# Replacing residues in a minibinder against a carboxymuconolactone decarboxylase family protein

The target was a carboxymuconolactone decarboxylase family protein from Pseudomonadota, possibly a single domain of it. The site of interest combined helices and loops, with hydrophobic, polar and positively charged side chains.

Target sequence: MLALSAATNNLGLEHSLLELVKMRASQLNGCAFCLDMHARDARKAGESERRLHLLPAWRETDLFSRREQAALAWTEALT

Starting minibinder, 91 residues: DFIDKILKEYDNAYKAAEKALKKNPGDKKLEKAIKKVFKKMDKKKLEKEFKEIEKEMKKNPSEKVKKKLKDKIDNFANFYIALEVIIALHA

Predicted structure:
Amino acid sequence: MLALSAATNNLGLEHSLLELVKMRASQLNGCAFCLDMHARDARKAGESERRLHLLPAWRETDLFSRREQAALAWTEALT
Amino acid sequence: DFIDKILKEYDNAYKAAEKALKKNPGDKKLEKAIKKVFKKMDKKKLEKEFKEIEKEMKKNPSEKVKKKLKDKIDNFANFYIALEVIIALHA
């Protein structure tokens, strides 16, 4: 039960992951202004250049956690 | 109790969805996305399913039952992620 309780503590999306969601949506929409803005915001928040470059191919790398993969899958389904 | 915590998080998700709709009146894409996510996750069904699995765990904590419980928690977590992504994309 304690492990289950701990799992529910991490349900919300952290800020860094929301930045990845917005960046991925910007890529799918082809919005240059959005891409420029969200890439700058993500880097300012400490996101790595490698993760940003490989974001369009997130399924093909091990750079993204299970939570990040789930959020990116939803982003692609909803954008 | 973890079931109570899950149900509280469901209520929090519902409130977040209501807040997003209130801040974005007339956004049909947002309304449709939220409706679709909540159609898959009924509160009473969620409570019933977790109570049944909890009962199974108390009787026989087999690896099969443990996996069933983990899959159900993951499904709820996935619901919560979907809602947060929807809100992020429209906020």
């Amino acid at each position: 039960m304690l492990a289950l309780s701990a799992a529910t503590n991490n349900l919300g999306l952290e800020h860094s992951l929301l930045e990845l969601v917005k960046m991925r949506a910007s890529q799918l929409n082809g919005c240059a202004f959005c891409l420029d803005m969200h890439a700058r915001d993500a880097r300012k928040a400490g996101e790595s250049e490698r993760r940003l470059h490989l974001l369009p191919a997130w399924r093909e790398t091990d750079l993204f956690s299970r939570r990040e993969q789930a959020a990116l899958a939803w982003t692609e389904a909803l954008t | 109790d973890f079931i109570d915590k899950i149900l509280k998080e469901y209520d929090n998700a519902y409130k977040a969805a209501e807040k997003a709709l209130k801040k974005n009146p007339g956004d049909k894409k947002l309304e449709k996305a939220i409706k679709k996510v909540f159609k898959k996750m009924d509160k009473k069904k969620l409570e019933k399913e977790f109570k049944e699995i909890e009962k199974e765990m108390k009787k026989n904590p087999s690896e099969k039952v443990k996996k069933k419980l983990k899959d159900k928690i993951d499904n709820f977590a996935n619901f919560y992620i979907a809602l947060e992504v929807i809100i992020a994309l429209h906020a």

Every structure and outcome described here was computed, and none was measured. Each step introduced one or more replacements into the best binder so far, called the parent sequence. The starting design had no dependable predicted placement on the target.

## Step 1: Y80L/A82Q/E84P

The combination Y80L/A82Q/E84P, all in the binder's fourth helix, ranked worse than the starting design. Neither design was placed reliably, so contacts could not explain the difference. Proline lacks the backbone NH that a helix uses for hydrogen bonding, which made E84P a plausible cause, although it was not tested alone.

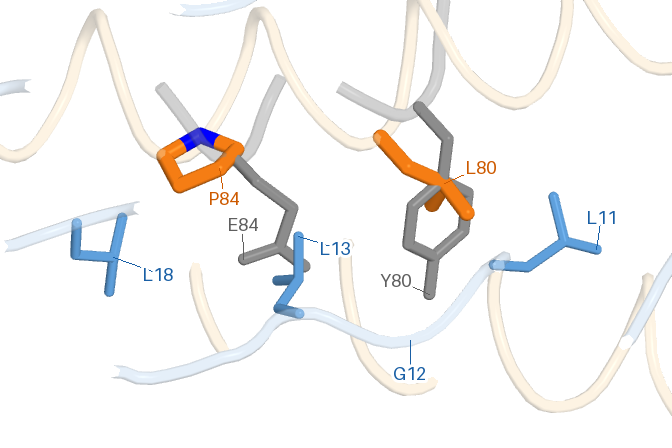
E84P and Y80L with target L11, G12, L13 and L18, showing old side chains in gray, new ones in orange and target residues in blue. Only one of the repeated predictions is pictured each time, with dashes for its possible hydrogen bonds; only those that persist from model to model count as bonds in the text.

## Step 2: K70H/A77M/V85P

K70H/A77M/V85P underperformed in silico, and the starting design remained the parent sequence. Again there was no trustworthy interface to inspect. The fourth helix lost a lysine, gained a methionine and received a proline that may have distorted it, but the three effects could not be separated.

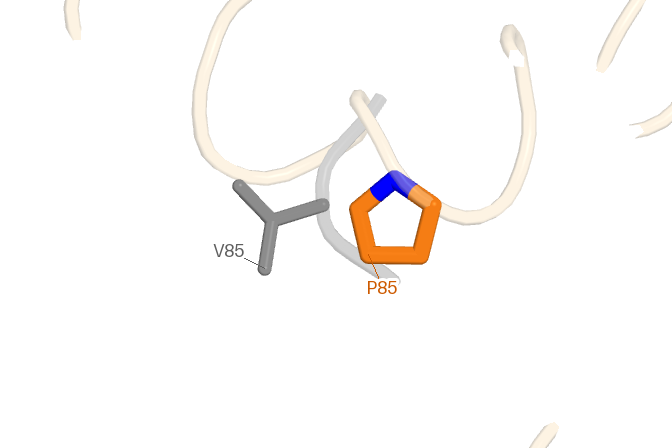
V85P, with the old binder superimposed on the new pose and no target residue near enough to draw.

## Step 3: A77E/A82G/E84Q

With A77E/A82G/E84Q, the binder ranked better and became the new parent sequence. It now had a credible position, with its fourth helix against the target. Binder E77 lay against target L11 and formed a salt bridge with target R67. Binder Q84 rested on target L13, while G82 just grazed target W74.

Together, the replacements moved a negative charge from position 84 to 77, where it met an arginine. Removing the methyl group at 82 may also have made room for the bulky target tryptophan. Either could have helped, and no single replacement could be credited.

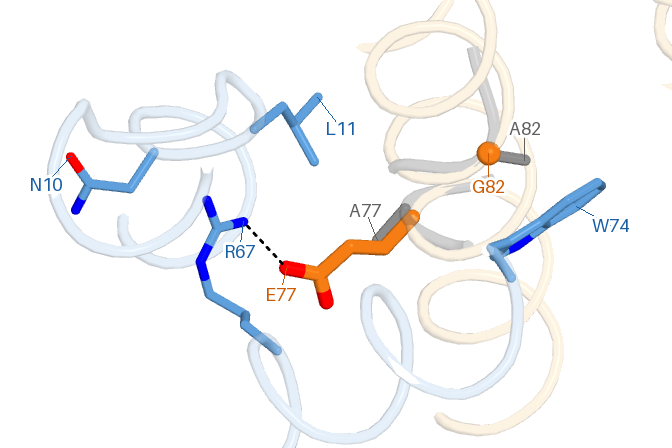
A77E and A82G with target N10, L11, R67 and W74.

## Step 4: A33Q/Y80L/I81T

Predicted binding was improved by A33Q/Y80L/I81T, and all three replacements were carried forward. In the binder's second helix, Q33 reached target L78, whereas the shorter alanine had made no consistent contact. In the fourth helix, Y80 had leaned on target L11 and G12, but L80 had no regular partner. The smaller T81 kept the contacts of I81 with target A70 and A71 and gave up those with L13 and R67.

Elsewhere, binder V85 gained contact with target L78, binder K5 left target N9, and the salt bridge from binder E77 to target R67 disappeared. The pattern suggested that packing around target L78 outweighed the lost interactions.

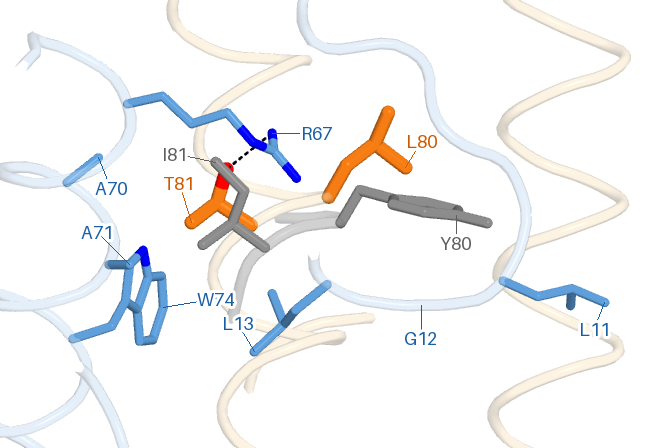
I81T and Y80L with target L11, G12, L13, R67, A70, A71 and W74.

## Step 5: E9Q

The single replacement E9Q ranked far worse than the parent sequence. Binder E9, in the first helix, had only brushed target T8, yet with glutamine the binder could no longer be placed reliably. The two side chains are similar in size, which pointed to a role for the carboxylate, but so light a contact did not explain so large a loss.

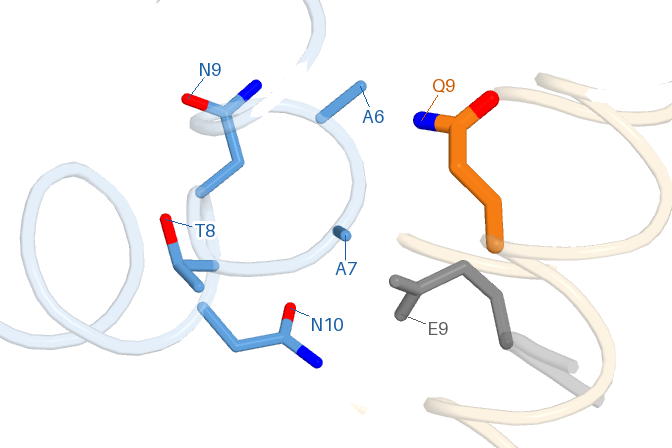
E9Q beside the target segment from A6 to N10.

## Step 6: F2M/V85R/L89A

F2M/V85R/L89A was predicted to be severely damaging. In the parent sequence, binder V85 sat among target V21, A71, W74, T75 and L78. Binder L89 covered target V21 and L78, and binder F2, in the first helix, touched target M1.

The variant had no well-defined binding mode. Forcing a long, charged arginine into a largely nonpolar patch was a likely problem, and shortening L89 could have removed further packing from the same area.

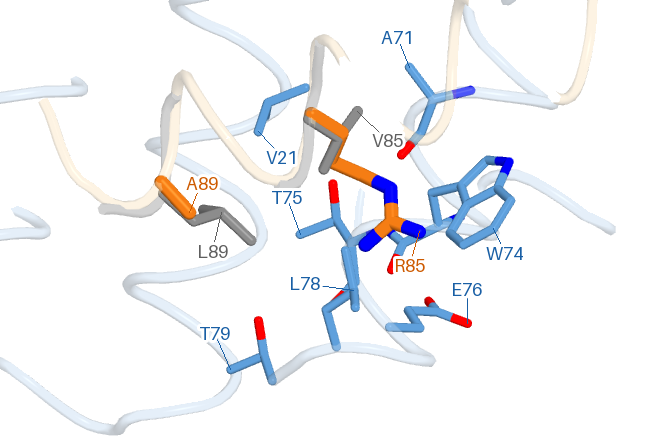
V85R and L89A, superimposed on the earlier design's pose, with target residues including V21, A71, W74, T75 and L78.

## Step 7: E54I

E54I left predicted binding essentially unchanged and was not kept. Position 54 lay in the binder's third helix, where neither glutamate nor isoleucine engaged the target consistently. That probably explained why exchanging a charge for a hydrophobic group mattered so little.

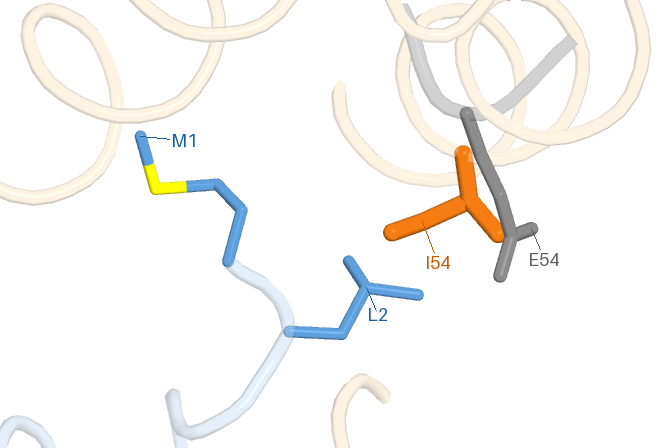
E54I with target M1 and L2.

## Step 8: K29Y/Q84N/V85F

The K29Y/Q84N/V85F variant underperformed by a wide margin in silico. Before the change, binder K29 in the second helix had skimmed target L78, while Q84 had contacted target L13 and hydrogen-bonded to target R67. Afterward, the binder's placement was uncertain.

Phenylalanine kept position 85 hydrophobic but may have been too large for the space that valine filled. Asparagine, one methylene shorter than glutamine, may also have fallen short of the partners of Q84.

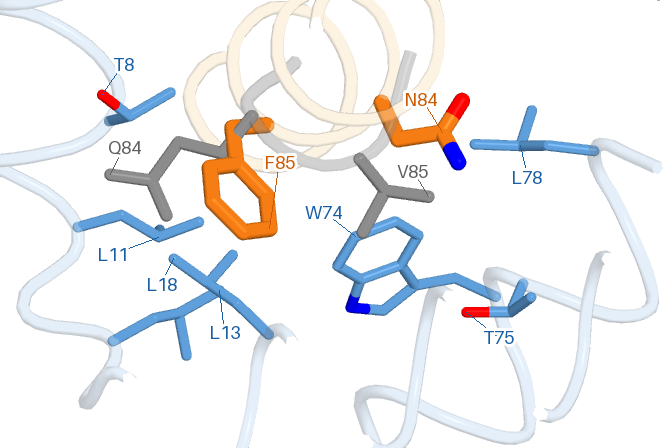
V85F and Q84N with target T8, L11, L13, L18, W74, T75 and L78.

## Step 9: E9Q/N12V/D74N

Predicted binding was sharply reduced by E9Q/N12V/D74N, and no convincing complex emerged. Binder D74, in the fourth helix, had formed a salt bridge with target R66 that a neutral asparagine could not reproduce. Binder N12 had no lasting target contact. Because E9Q alone had already caused a large loss, this step did not establish how much the salt bridge was worth.

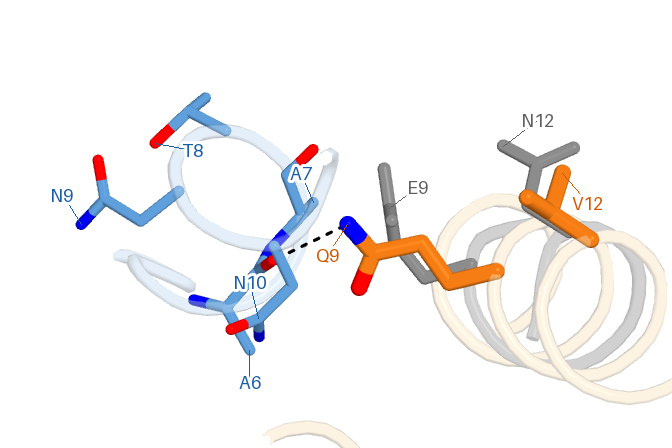
E9Q and N12V with target A6, A7, T8, N9 and N10.

## Step 10: E77R

E77R was predicted to be tolerated, ranking about level with the parent sequence, which was retained. Binder E77 had made only glancing contacts with target L4, A7 and R66, whereas R77 settled against target L11. Binder F2 also gained contact with target L4, and binder K5 formed a hydrogen bond to target N9, but the salt bridge between binder D74 and target R66 was lost.

These changes may have offset one another. A negative charge at position 77 was apparently dispensable in this background.

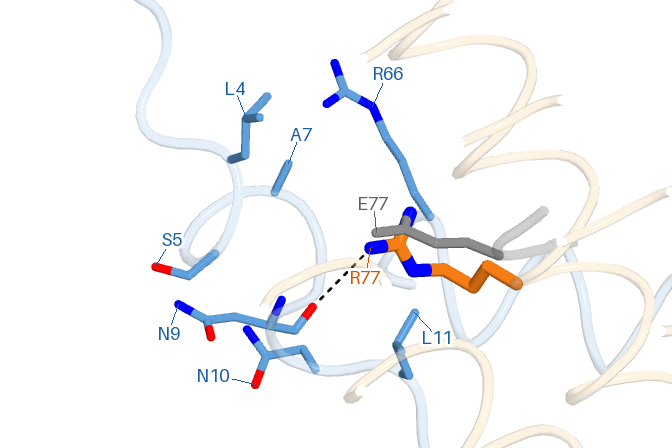
E77R with target residues including L4, A7, N9, L11 and R66.

## Step 11: E9L/K70R/Q84I

Introducing E9L/K70R/Q84I made the design rank far worse. Binder K70 had been close to the similarly charged target R66, and arginine preserved that potential repulsion. Isoleucine at 84 could not supply the side-chain hydrogen bond to target R67, and leucine at 9 removed the carboxylate near target T8. The variant lacked a reliable position, so these explanations rested on the parent's contacts alone.

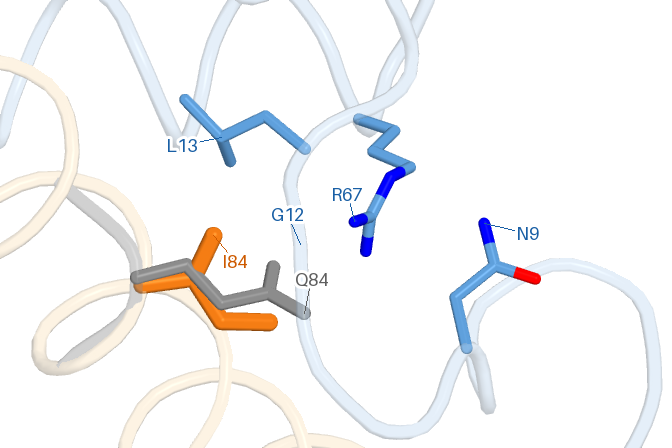
Q84I, superimposed on the earlier design's pose, with target N9, G12, L13 and R67.

## Step 12: E9K/E77Y/G82Q

E9K/E77Y/G82Q was predicted to be highly damaging, leaving the arrangement of the complex unresolved. All three original residues had touched the target only lightly. Binder G82, however, faced target W74 and L78, where a glutamine might not have fitted. The charge reversal at binder position 9 offered another explanation, and the effect of tyrosine at 77 remained unknown.

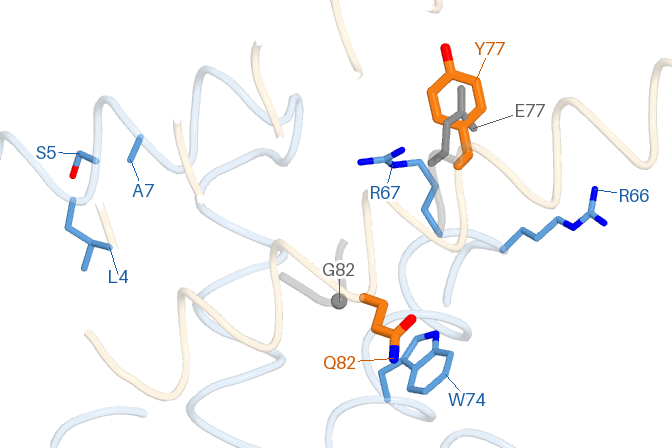
E77Y and G82Q with target L4, S5, A7, R66, R67 and W74.

## Step 13: A20L

A20L greatly outperformed the parent sequence in silico and was carried forward. Neither alanine nor leucine at this first-helix position had a persistent target contact, and the interface changes appeared elsewhere. In the binder's second helix, Q33 gained a hydrogen bond to the backbone of target L78, K36 gained one to the backbone of target A77, and V37 came to rest on target L78. Binder F2 lost contact with target M1, as did binder L89 with target L78.

The effect therefore seemed indirect. The larger leucine may have improved packing between the binder's own helices, positioning the second helix to meet the target.

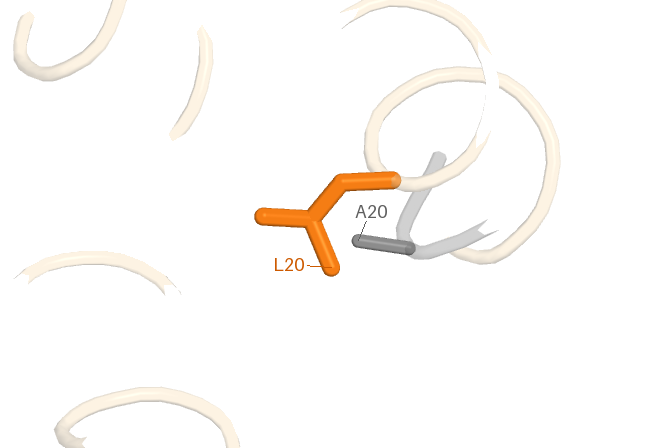
A20L, with no target residue near enough to draw.

## Step 14: K5Q/E9R/K36R

Against the updated parent sequence, K5Q/E9R/K36R ranked worse. Binder E9 by now lay against target L4 and T8 and hydrogen-bonded to T8, and R9 maintained none of this. Binder R36 preserved the hydrogen bond to the backbone of target A77, although its packing shifted from target L78 to A77. Neither residue at binder position 5 had a regular partner, leaving position 9 as the most evident loss.

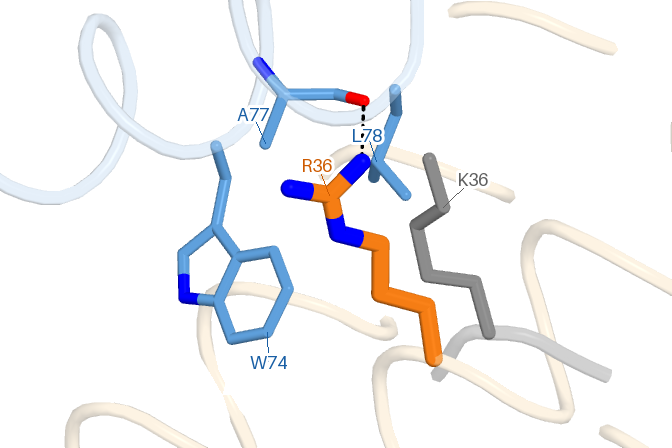
K36R with target W74, A77 and L78.

## Step 15: E9R

On its own, E9R strongly reduced predicted binding. The contacts with target L4 and T8 vanished, including the hydrogen bond, and binder V37 also parted from target L78. Glutamate can accept a hydrogen bond from a threonine hydroxyl, whereas arginine is longer and acts as a donor, so it probably suited this spot poorly.

The loss exceeded that in step 14. K5Q or K36R may have partly compensated there, but the contacts did not establish how.

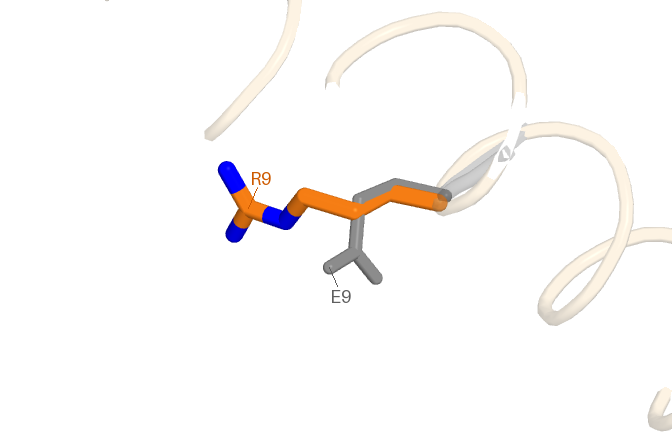
E9R, with the old binder superimposed on the new pose and no target residue within drawing range.

## Step 16: I86T

Predicted binding was about the same with I86T, and the parent sequence kept its isoleucine. Binder I86, in the fourth helix, had pressed against target L78, which the smaller, more polar threonine only just reached. This contact appeared to contribute little, perhaps because binder Q33, K36, V37 and V85 also surrounded that leucine.

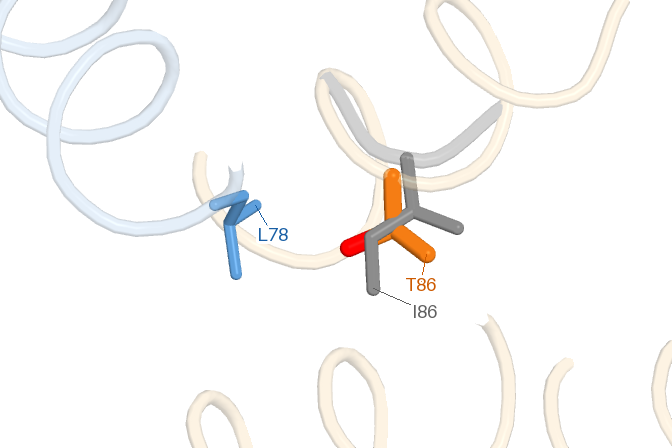
I86T with target L78.

## Step 17: E9R/Y14E/K29R

E9R/Y14E/K29R underperformed heavily in silico. Binder R9 merely grazed target N10, in place of the packing and hydrogen bond that E9 had provided at target L4 and T8. Binder position 14 stayed out of regular contact, and R29 brushed target L78 and T79, much as K29 had brushed L78. Given step 15, E9R could have accounted for the result by itself.

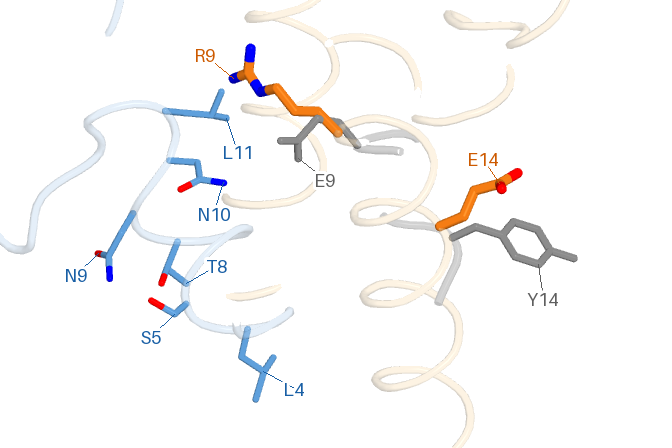
E9R and Y14E with target L4, S5, T8, N9, N10 and L11.

## Step 18: E9R/K36R/K40S

The E9R/K36R/K40S design ranked far worse and could not be positioned with confidence. Binder K40, in a loop, had no stable target contact, while K36 had engaged the backbone of target A77 and packed against target L78. Arginine had preserved that backbone hydrogen bond in step 14, so E9R was again the likeliest cause, and K36R did not rescue it in this combination.

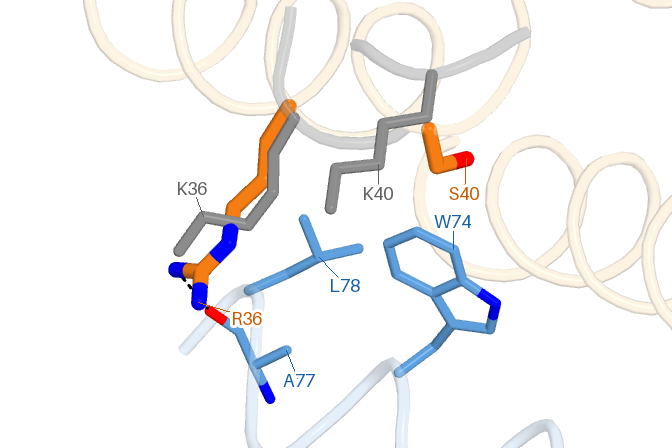
K36R and K40S with target W74, A77 and L78.

## Step 19: I73M/V85N/A88E

I73M/V85N/A88E was predicted to be very damaging. Along the binder's fourth helix, I73 had contacted target L2, V85 had occupied the patch around target V21 and W74, and A88 had met target L13. The variant had no dependable binding geometry.

Asparagine is close to valine in size but polar, and glutamate at 88 would have put a charge beside a leucine. Either could have made these surfaces costly to bury, though neither was tested separately.

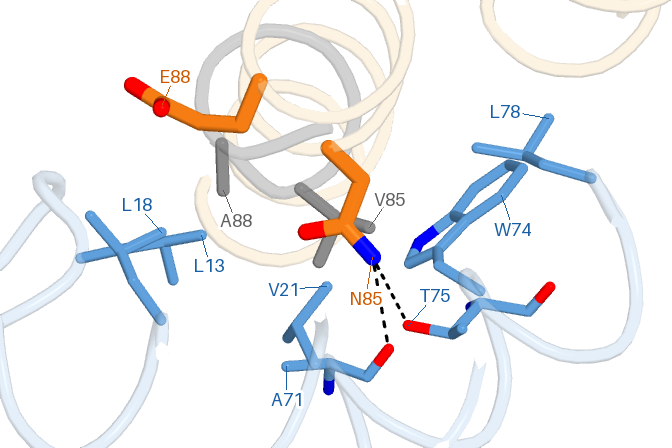
V85N and A88E with target L13, L18, V21, A71, W74, T75 and L78.

## The resulting design

The best design overall was the one from step 13. It carried A20L/A33Q/A77E/Y80L/I81T/A82G/E84Q, ranked far better than the start and had a confidently predicted interface.

Final sequence: DFIDKILKEYDNAYKAAEKLLKKNPGDKKLEKQIKKVFKKMDKKKLEKEFKEIEKEMKKNPSEKVKKKLKDKIDNFENFLTGLQVIIALHA

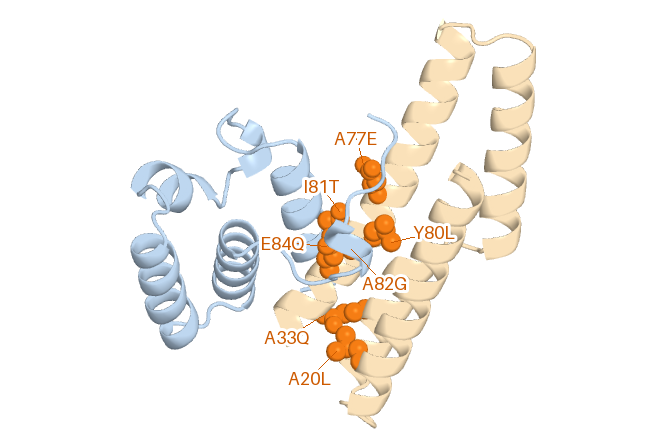
The whole final complex, with the target in pale blue, the binder in pale orange and side chains that differ from the start as orange spheres.

## What this target wanted from a binder

The predictions favored a fourth helix that presented compact side chains to the target's helical surface. Binder V85 sat among target V21, A71, W74, T75 and L78, flanked by binder T81 on target A70, A71 and W74, and by binder L89 on target V21. Binder N78 hydrogen-bonded to target W74, and binder D74 paired with target R66. Toward the target's N-terminus, mostly nonpolar packing joined binder I73, F76, L80, Q84, I87 and A88 to target L2, L4, T8, L11 and L13.

They also favored support from the other helices. Glutamate at binder position 9 engaged target L4 and T8. Long hydrogen-bond donors at binder positions 33 and 36 reached the backbone of target L78 and A77, with hydrophobic binder V37 alongside. Leucine at binder position 20 gave a large predicted gain from outside the interface.

The clearest thing to avoid was replacing binder E9, since every variant without it ranked worse, including two single replacements. With less certainty, because they came in combinations, the predictions disfavored charged, polar or bulky residues at binder position 85, glutamine at 82, a charge at 88 and proline within the fourth helix. Binder positions 54, 77 and 86 each tolerated a change in chemistry, without a predicted gain.